A valine on one strand of the target lies at the centre of this site, its backbone open to hydrogen bonding and a largely nonpolar helix face beside it. The target is a response regulatory domain-containing protein from Planctomycetota, and its partner is a 65-residue minibinder. All structures and binding outcomes here are computed predictions, with no assay behind them.

Target: MNRQDIQVLLVTEDADLVVTLGHALMTGLSANLTVSDRVEQAGVLAESNAFDVIVASQHVSDGTGLSMLADQSGDAATPVILLDDEMDAQRILTALRLGAADVFVKPFDLPRLINAIRRAADRRRKHRQDTSRANRLRKVSSRLVKDRKELRDRVDLICRDLVQAYRRLAEKVVGSGPGSSEPEKTGELV

Starting binder: SKDIVEKVVEKFKKIRIYYSGTSEKLLEKVAEVIVEILAEASGLSEEEQEEIYEAMLEYFREQSQ

That valine is the target's Val35. A binder loop pairs backbone to backbone with it and with Leu33, while the binder's second helix rests on target Ala15, Val18 and Val19. Each variant is made from the template, the best design so far, and its mutations carry forward only if it becomes the new template.

## Variant 1: L26M

According to the prediction, the L26M variant binds no differently from the template. Binder Leu26, in the second helix, lies against target Glu13, Ala15 and Asp37. Methionine keeps these contacts and reaches Thr12, so a flexible nonpolar chain seems an even exchange.

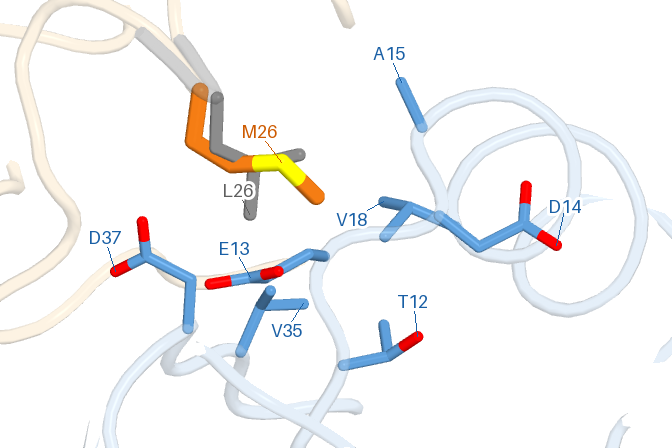
L26M near target Thr12, Glu13, Ala15 and Asp37, with the old side chain gray, the new one orange and target residues blue. Throughout, dashed lines are the polar contacts of just the one model drawn; the description keeps to bonds found in a majority of the models.

## Variant 2: I17K, I37A

With I17K and I37A, the predicted interaction suffers badly, and no reliable pose emerges. Binder Ile17 sits in the loop against target Gly22 and Leu33, whereas Ile37 only grazes Val19. Burying a charged lysine is the likelier problem, though the mutations are not separated.

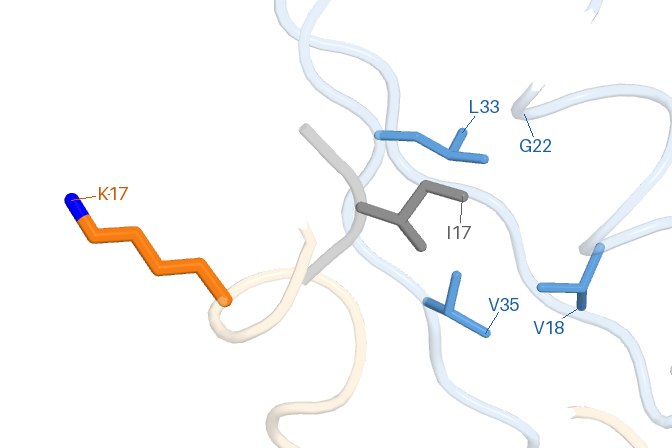
I17K, laid onto the template's pose, near target Gly22 and Leu33.

## Variant 3: R16V, Y18K, S20H

With R16V, Y18K and S20H in the loop, the modelled complex seems more loosely bound. The pose shifts, and binder position 16 loses its salt bridge to target Asp5. Backbone bonding to Leu33 disappears, and His20 meets target Gln41 instead of Val35 and Leu45. Lys18 still bonds to Val35, but the weakened pairing probably contributes to the decline.

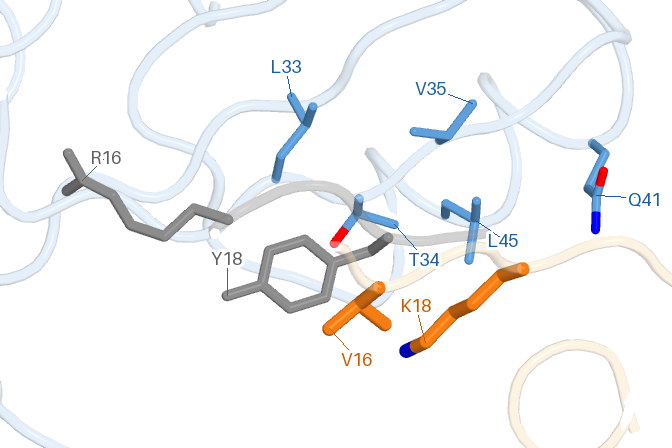
R16V and Y18K near target Leu33, Thr34 and Val35, with the old binder laid onto the new pose.

## Variant 4: V30Y

Of the template and the V30Y variant, the better predicted binder is the template, by far. Binder Val30 fits against target Ala15 and Val18, and tyrosine leaves no credible pose. Its ring is probably too large for the space between the helices.

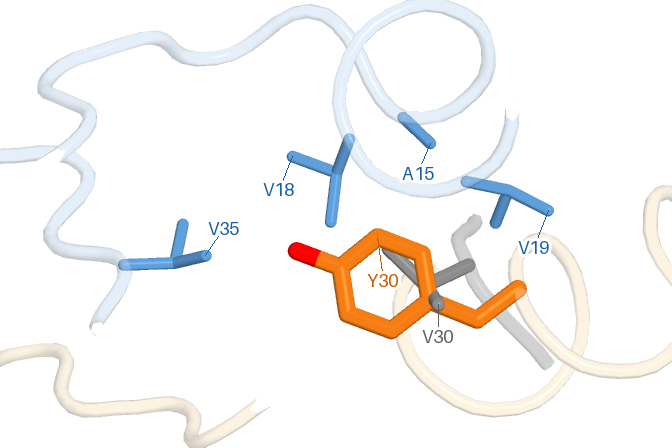
V30Y near target Ala15, Val18 and Val19.

## Variant 5: S23N, I34V

The S23N, I34V variant is predicted to bind far worse than the template, with no dependable pose. Binder Ser23 hydrogen-bonds to target Asp37 through both backbone and side chain, and Ile34 touches Val19. Asparagine may spoil the hydroxyl's bonding geometry, or the shorter valine may loosen the packing.

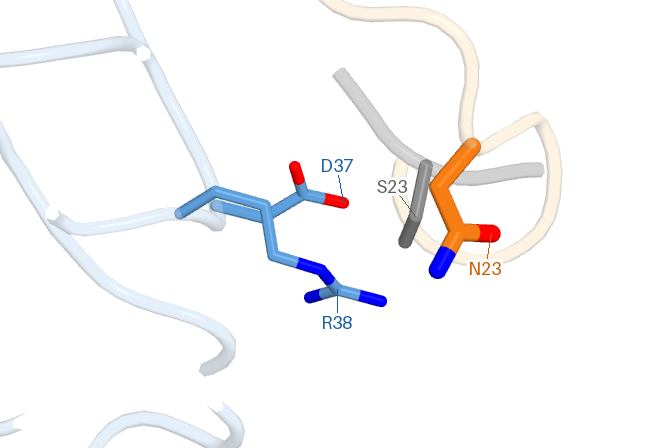
S23N beside target Asp37 and Arg38.

## Variant 6: I17K, S20V, K29E

The computed interaction suffers severely with I17K, S20V and K29E, and the binder's placement becomes uncertain. Binder Ser20 had contacted target Val35 and Leu45, while Lys29 only brushed Ala15. The mutation shared with variant 2 is I17K, which strengthens the suspicion that position 17 must stay nonpolar.

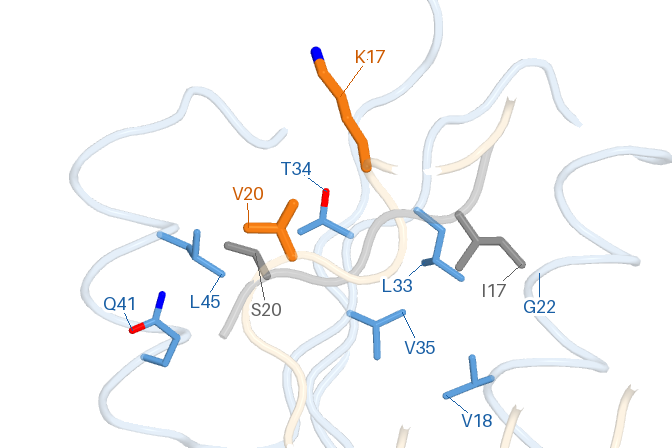
I17K and S20V, laid onto the template's pose, near target Gly22, Leu33, Val35 and Leu45.

## Variant 7: F60M

With F60M, the predicted complex seems more tightly bound, and this variant becomes the template. Neither side chain at this position in the binder's third helix steadily touches the target, so contacts do not explain the gain.

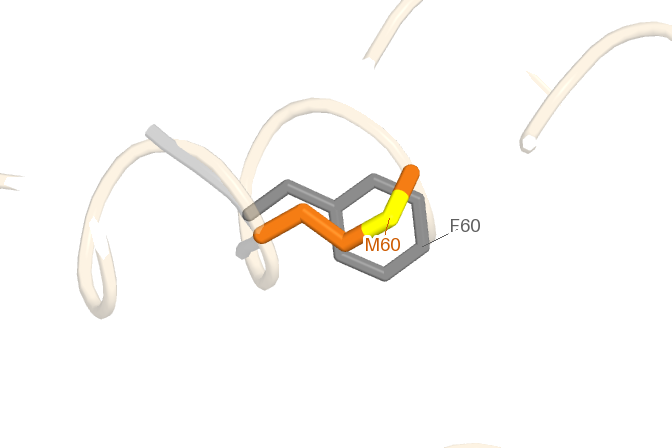
F60M, with no target residue close enough to be drawn.

## Variant 8: Y18F, T22A, E58R

Between the template and the Y18F, T22A, E58R variant, the prediction favors the variant, which takes over as template. Binder Phe18 keeps tyrosine's contact with target Asn32 and its backbone bonds. Ala22 bonds backbone to backbone with Val35, replacing threonine's side-chain bond, and Arg58 makes no steady contact.

Elsewhere, binder Ile15 gains target Gly22 and His23, and Ile17 gains Val18, while Tyr19 and Ser20 lose their hold on Val35 and Ser20 eases off Leu45. The loop may be better seated, but no single mutation can take the credit.

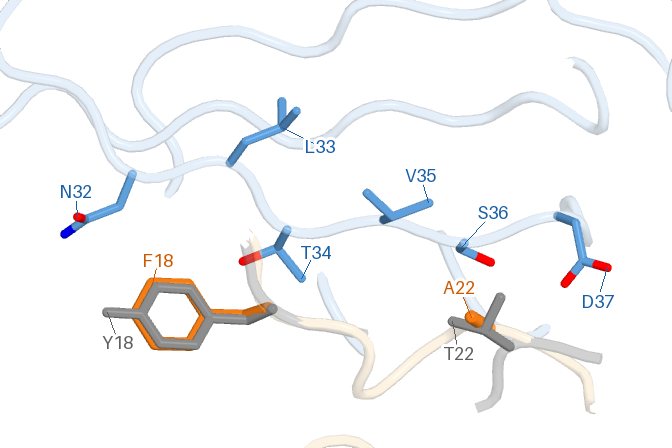
Y18F and T22A along target Asn32 to Asp37.

## Variant 9: S23T

By prediction, the S23T variant binds about as well as the template. Threonine retains a hydroxyl and the binder's hydrogen bonds to target Asp37. Its added packing against Asp37 and Arg38 brings no evident benefit.

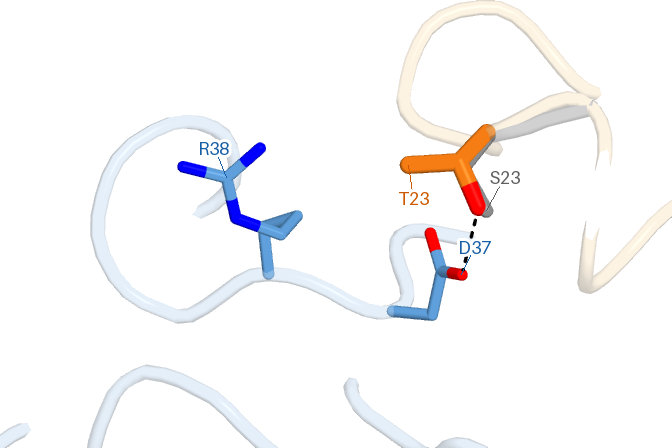
S23T beside target Asp37 and Arg38.

## Variant 10: F18V, K29R

The modelled interaction is essentially unaffected by F18V and K29R. Binder Val18 touches target Thr34 instead of Asn32 and keeps the backbone bonds to Leu33 and Val35, which appear to matter more than the ring. Binder Arg29 stays peripheral, and Ile17 loses contact with target Val18.

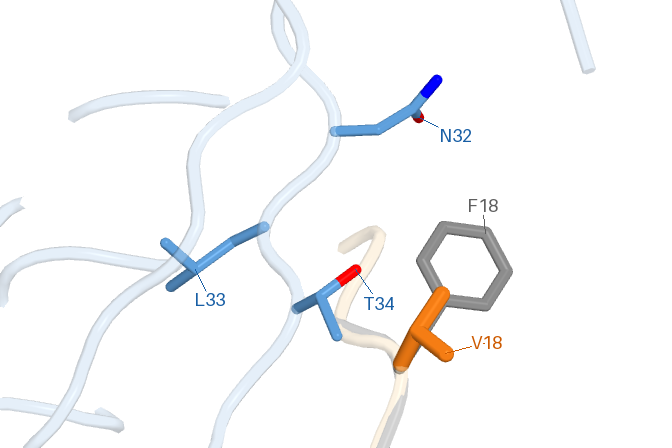
F18V beside target Asn32, Leu33 and Thr34.

## Variant 11: K14A, F18Y, S23T

With K14A, F18Y and S23T, the computed complex seems just as tightly bound. Binder position 14 scarcely reaches target Met26 either way, Tyr18 adds a contact with Met1, and Thr23 again holds Asp37. Binder Ile34 gains packing on target Val19 as Ile15 loses His23. The main hydrogen bonds survive, which may explain the tie.

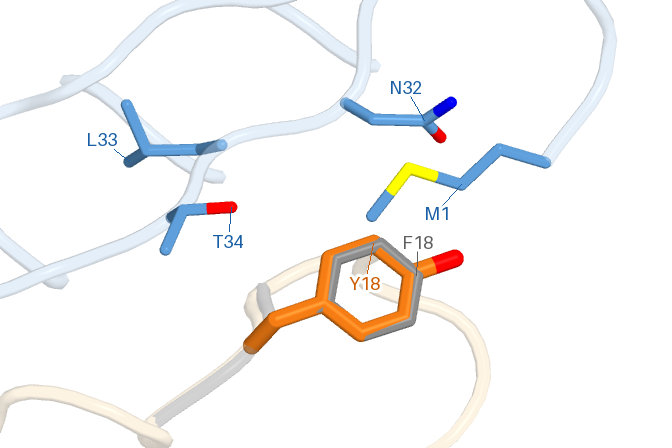
F18Y near target Met1 and Asn32.

## Variant 12: I15M, V30I

Of the template and the I15M, V30I variant, the better predicted binder is the variant, so it becomes the template. Binder Met15, in the first helix, keeps target Gly22 and His23 and trades Met26 for Val19. Binder Ile30 sits on target Ala15 and Val18 as valine did, and Gly21 gains a backbone bond to Asp37. Either nonpolar replacement could be improving the fit against the target's helix.

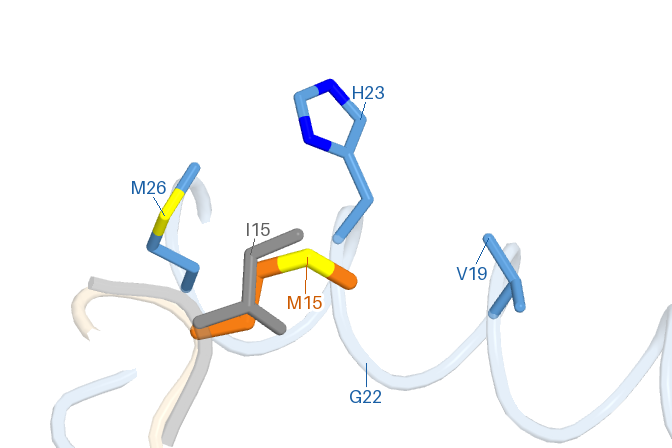
I15M against target Val19, Gly22, His23 and Met26.

## Variant 13: L26E

The L26E variant is predicted to bind much more weakly than the template, and it finds no convincing pose. Binder Leu26 lies against target Glu13 and Asp37, so glutamate probably brings charge repulsion as well as the loss of nonpolar packing on Ala15.

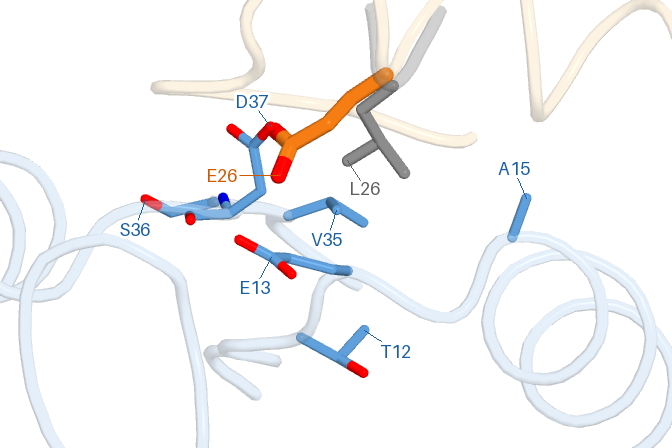
L26E, laid onto the template's pose, near target Glu13, Ala15 and Asp37.

## Variant 14: K29R

The predicted interaction is unaffected by K29R alone. Binder Lys29 skims target Glu13 and Ala15, and arginine skims only Ala15. Exchanging positive side chains at this edge seems to matter little.

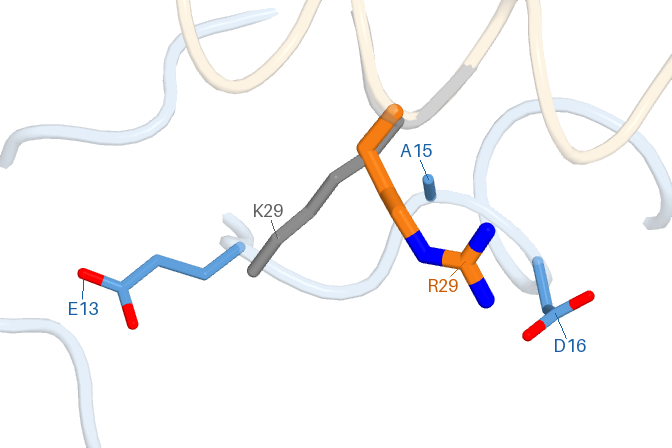
K29R near target Glu13, Ala15 and Asp16.

## Variant 15: L26M, I34V, E36R

With L26M, I34V and E36R, the modelled complex seems about as tightly bound as before. Binder Met26 again reaches target Thr12, Val34 grazes Val19 as isoleucine does, and Arg36 forms a new salt bridge with Asp16, without net gain. That I34V is tolerated here points toward S23N as the trouble in variant 5, although the background differs.

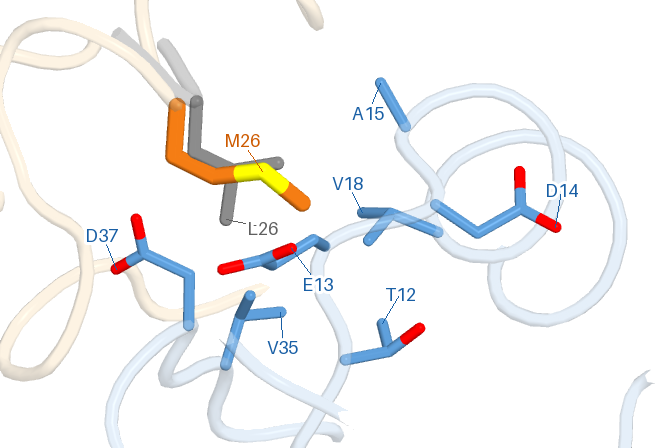
L26M near target Thr12, Glu13, Ala15 and Asp37.

## Variant 16: R16L, F18L, G21N

Between the template and the R16L, F18L, G21N variant, the prediction strongly favors the template. Binder Leu16 loses arginine's links to target Asp5, Asn32 and Leu33, and Leu18 touches Asn32 without bonding to the strand. Asn21 meets Leu45, giving up glycine's backbone bonds to Val35, Ser36 and Asp37.

Binder Ala22 also lets go of target Val35, and Ile17 of Val18. The loop may need glycine's flexibility, but any of these mutations could help undo the pairing.

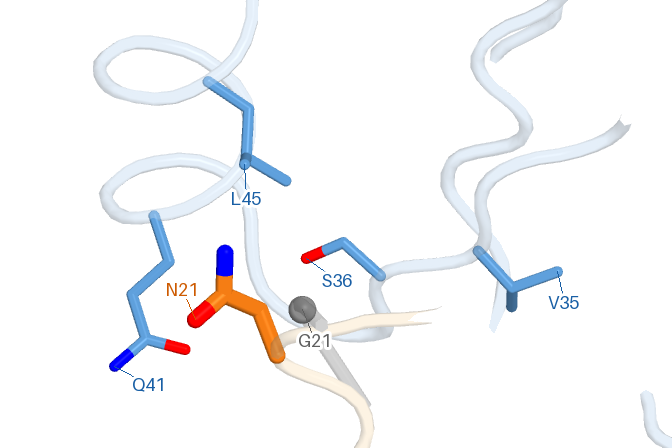
G21N near target Val35, Ser36 and Leu45.

## Variant 17: F18N, S20I, L26N

According to the prediction, the F18N, S20I, L26N variant binds worse than the template. Binder Asn18 preserves the backbone pairing and Ile20 settles against target Leu45, but the polar Asn26 loses Ala15. Binder Ile17 also loses target Val18, and Ala22 its bond to Val35. Poorer nonpolar packing is a plausible cause, though no mutation is isolated.

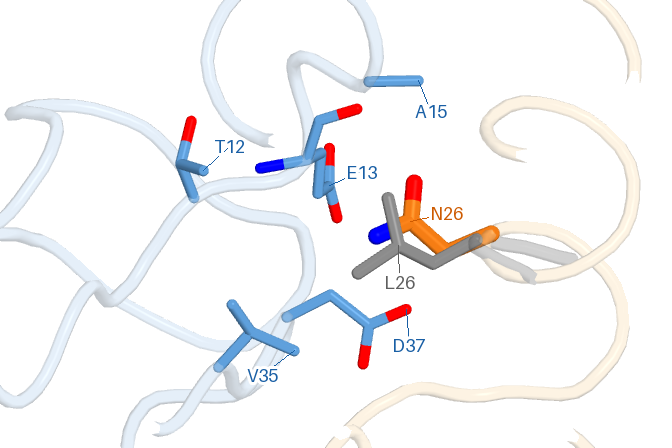
L26N near target Glu13, Ala15 and Asp37.

## What the target wants

The best design is variant 12, carrying I15M, Y18F, T22A, V30I, E58R and F60M. It is predicted to bind far better than the start, with a confidently modelled interface.

Final binder: SKDIVEKVVEKFKKMRIFYSGASEKLLEKIAEVIVEILAEASGLSEEEQEEIYEAMLRYMREQSQ

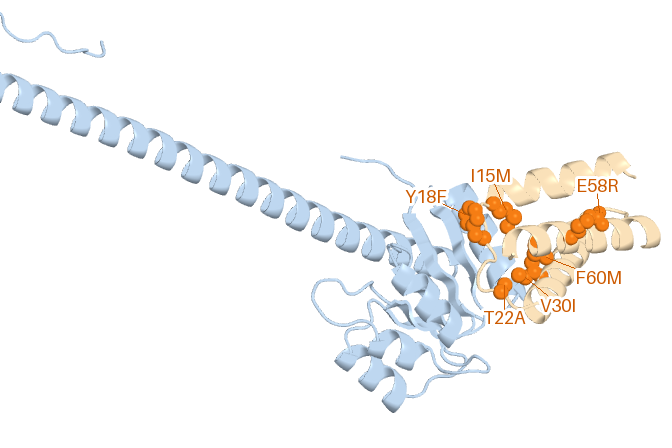
The whole final complex, with the target pale blue, the binder pale orange and side chains that differ from the start as orange spheres.

The predictions favor a binder loop that pairs with the target from Leu33 to Asp37, using the backbone at positions 16, 18, 21 and 22. They support keeping Arg16 for target Asp5, glycine at 21, and serine or threonine at 23 for Asp37. Position 18 accepts phenylalanine, tyrosine or valine.

Beside the loop, they favor nonpolar binder side chains: methionine or isoleucine at 15, isoleucine at 17, leucine or methionine at 26, isoleucine or valine at 30, and the unaltered valine at 33. The clearest things to avoid are a large ring at 30 and a negative charge at 26. Lysine at 17 and changes that unpair the loop also look costly, though these appear only in combined mutations.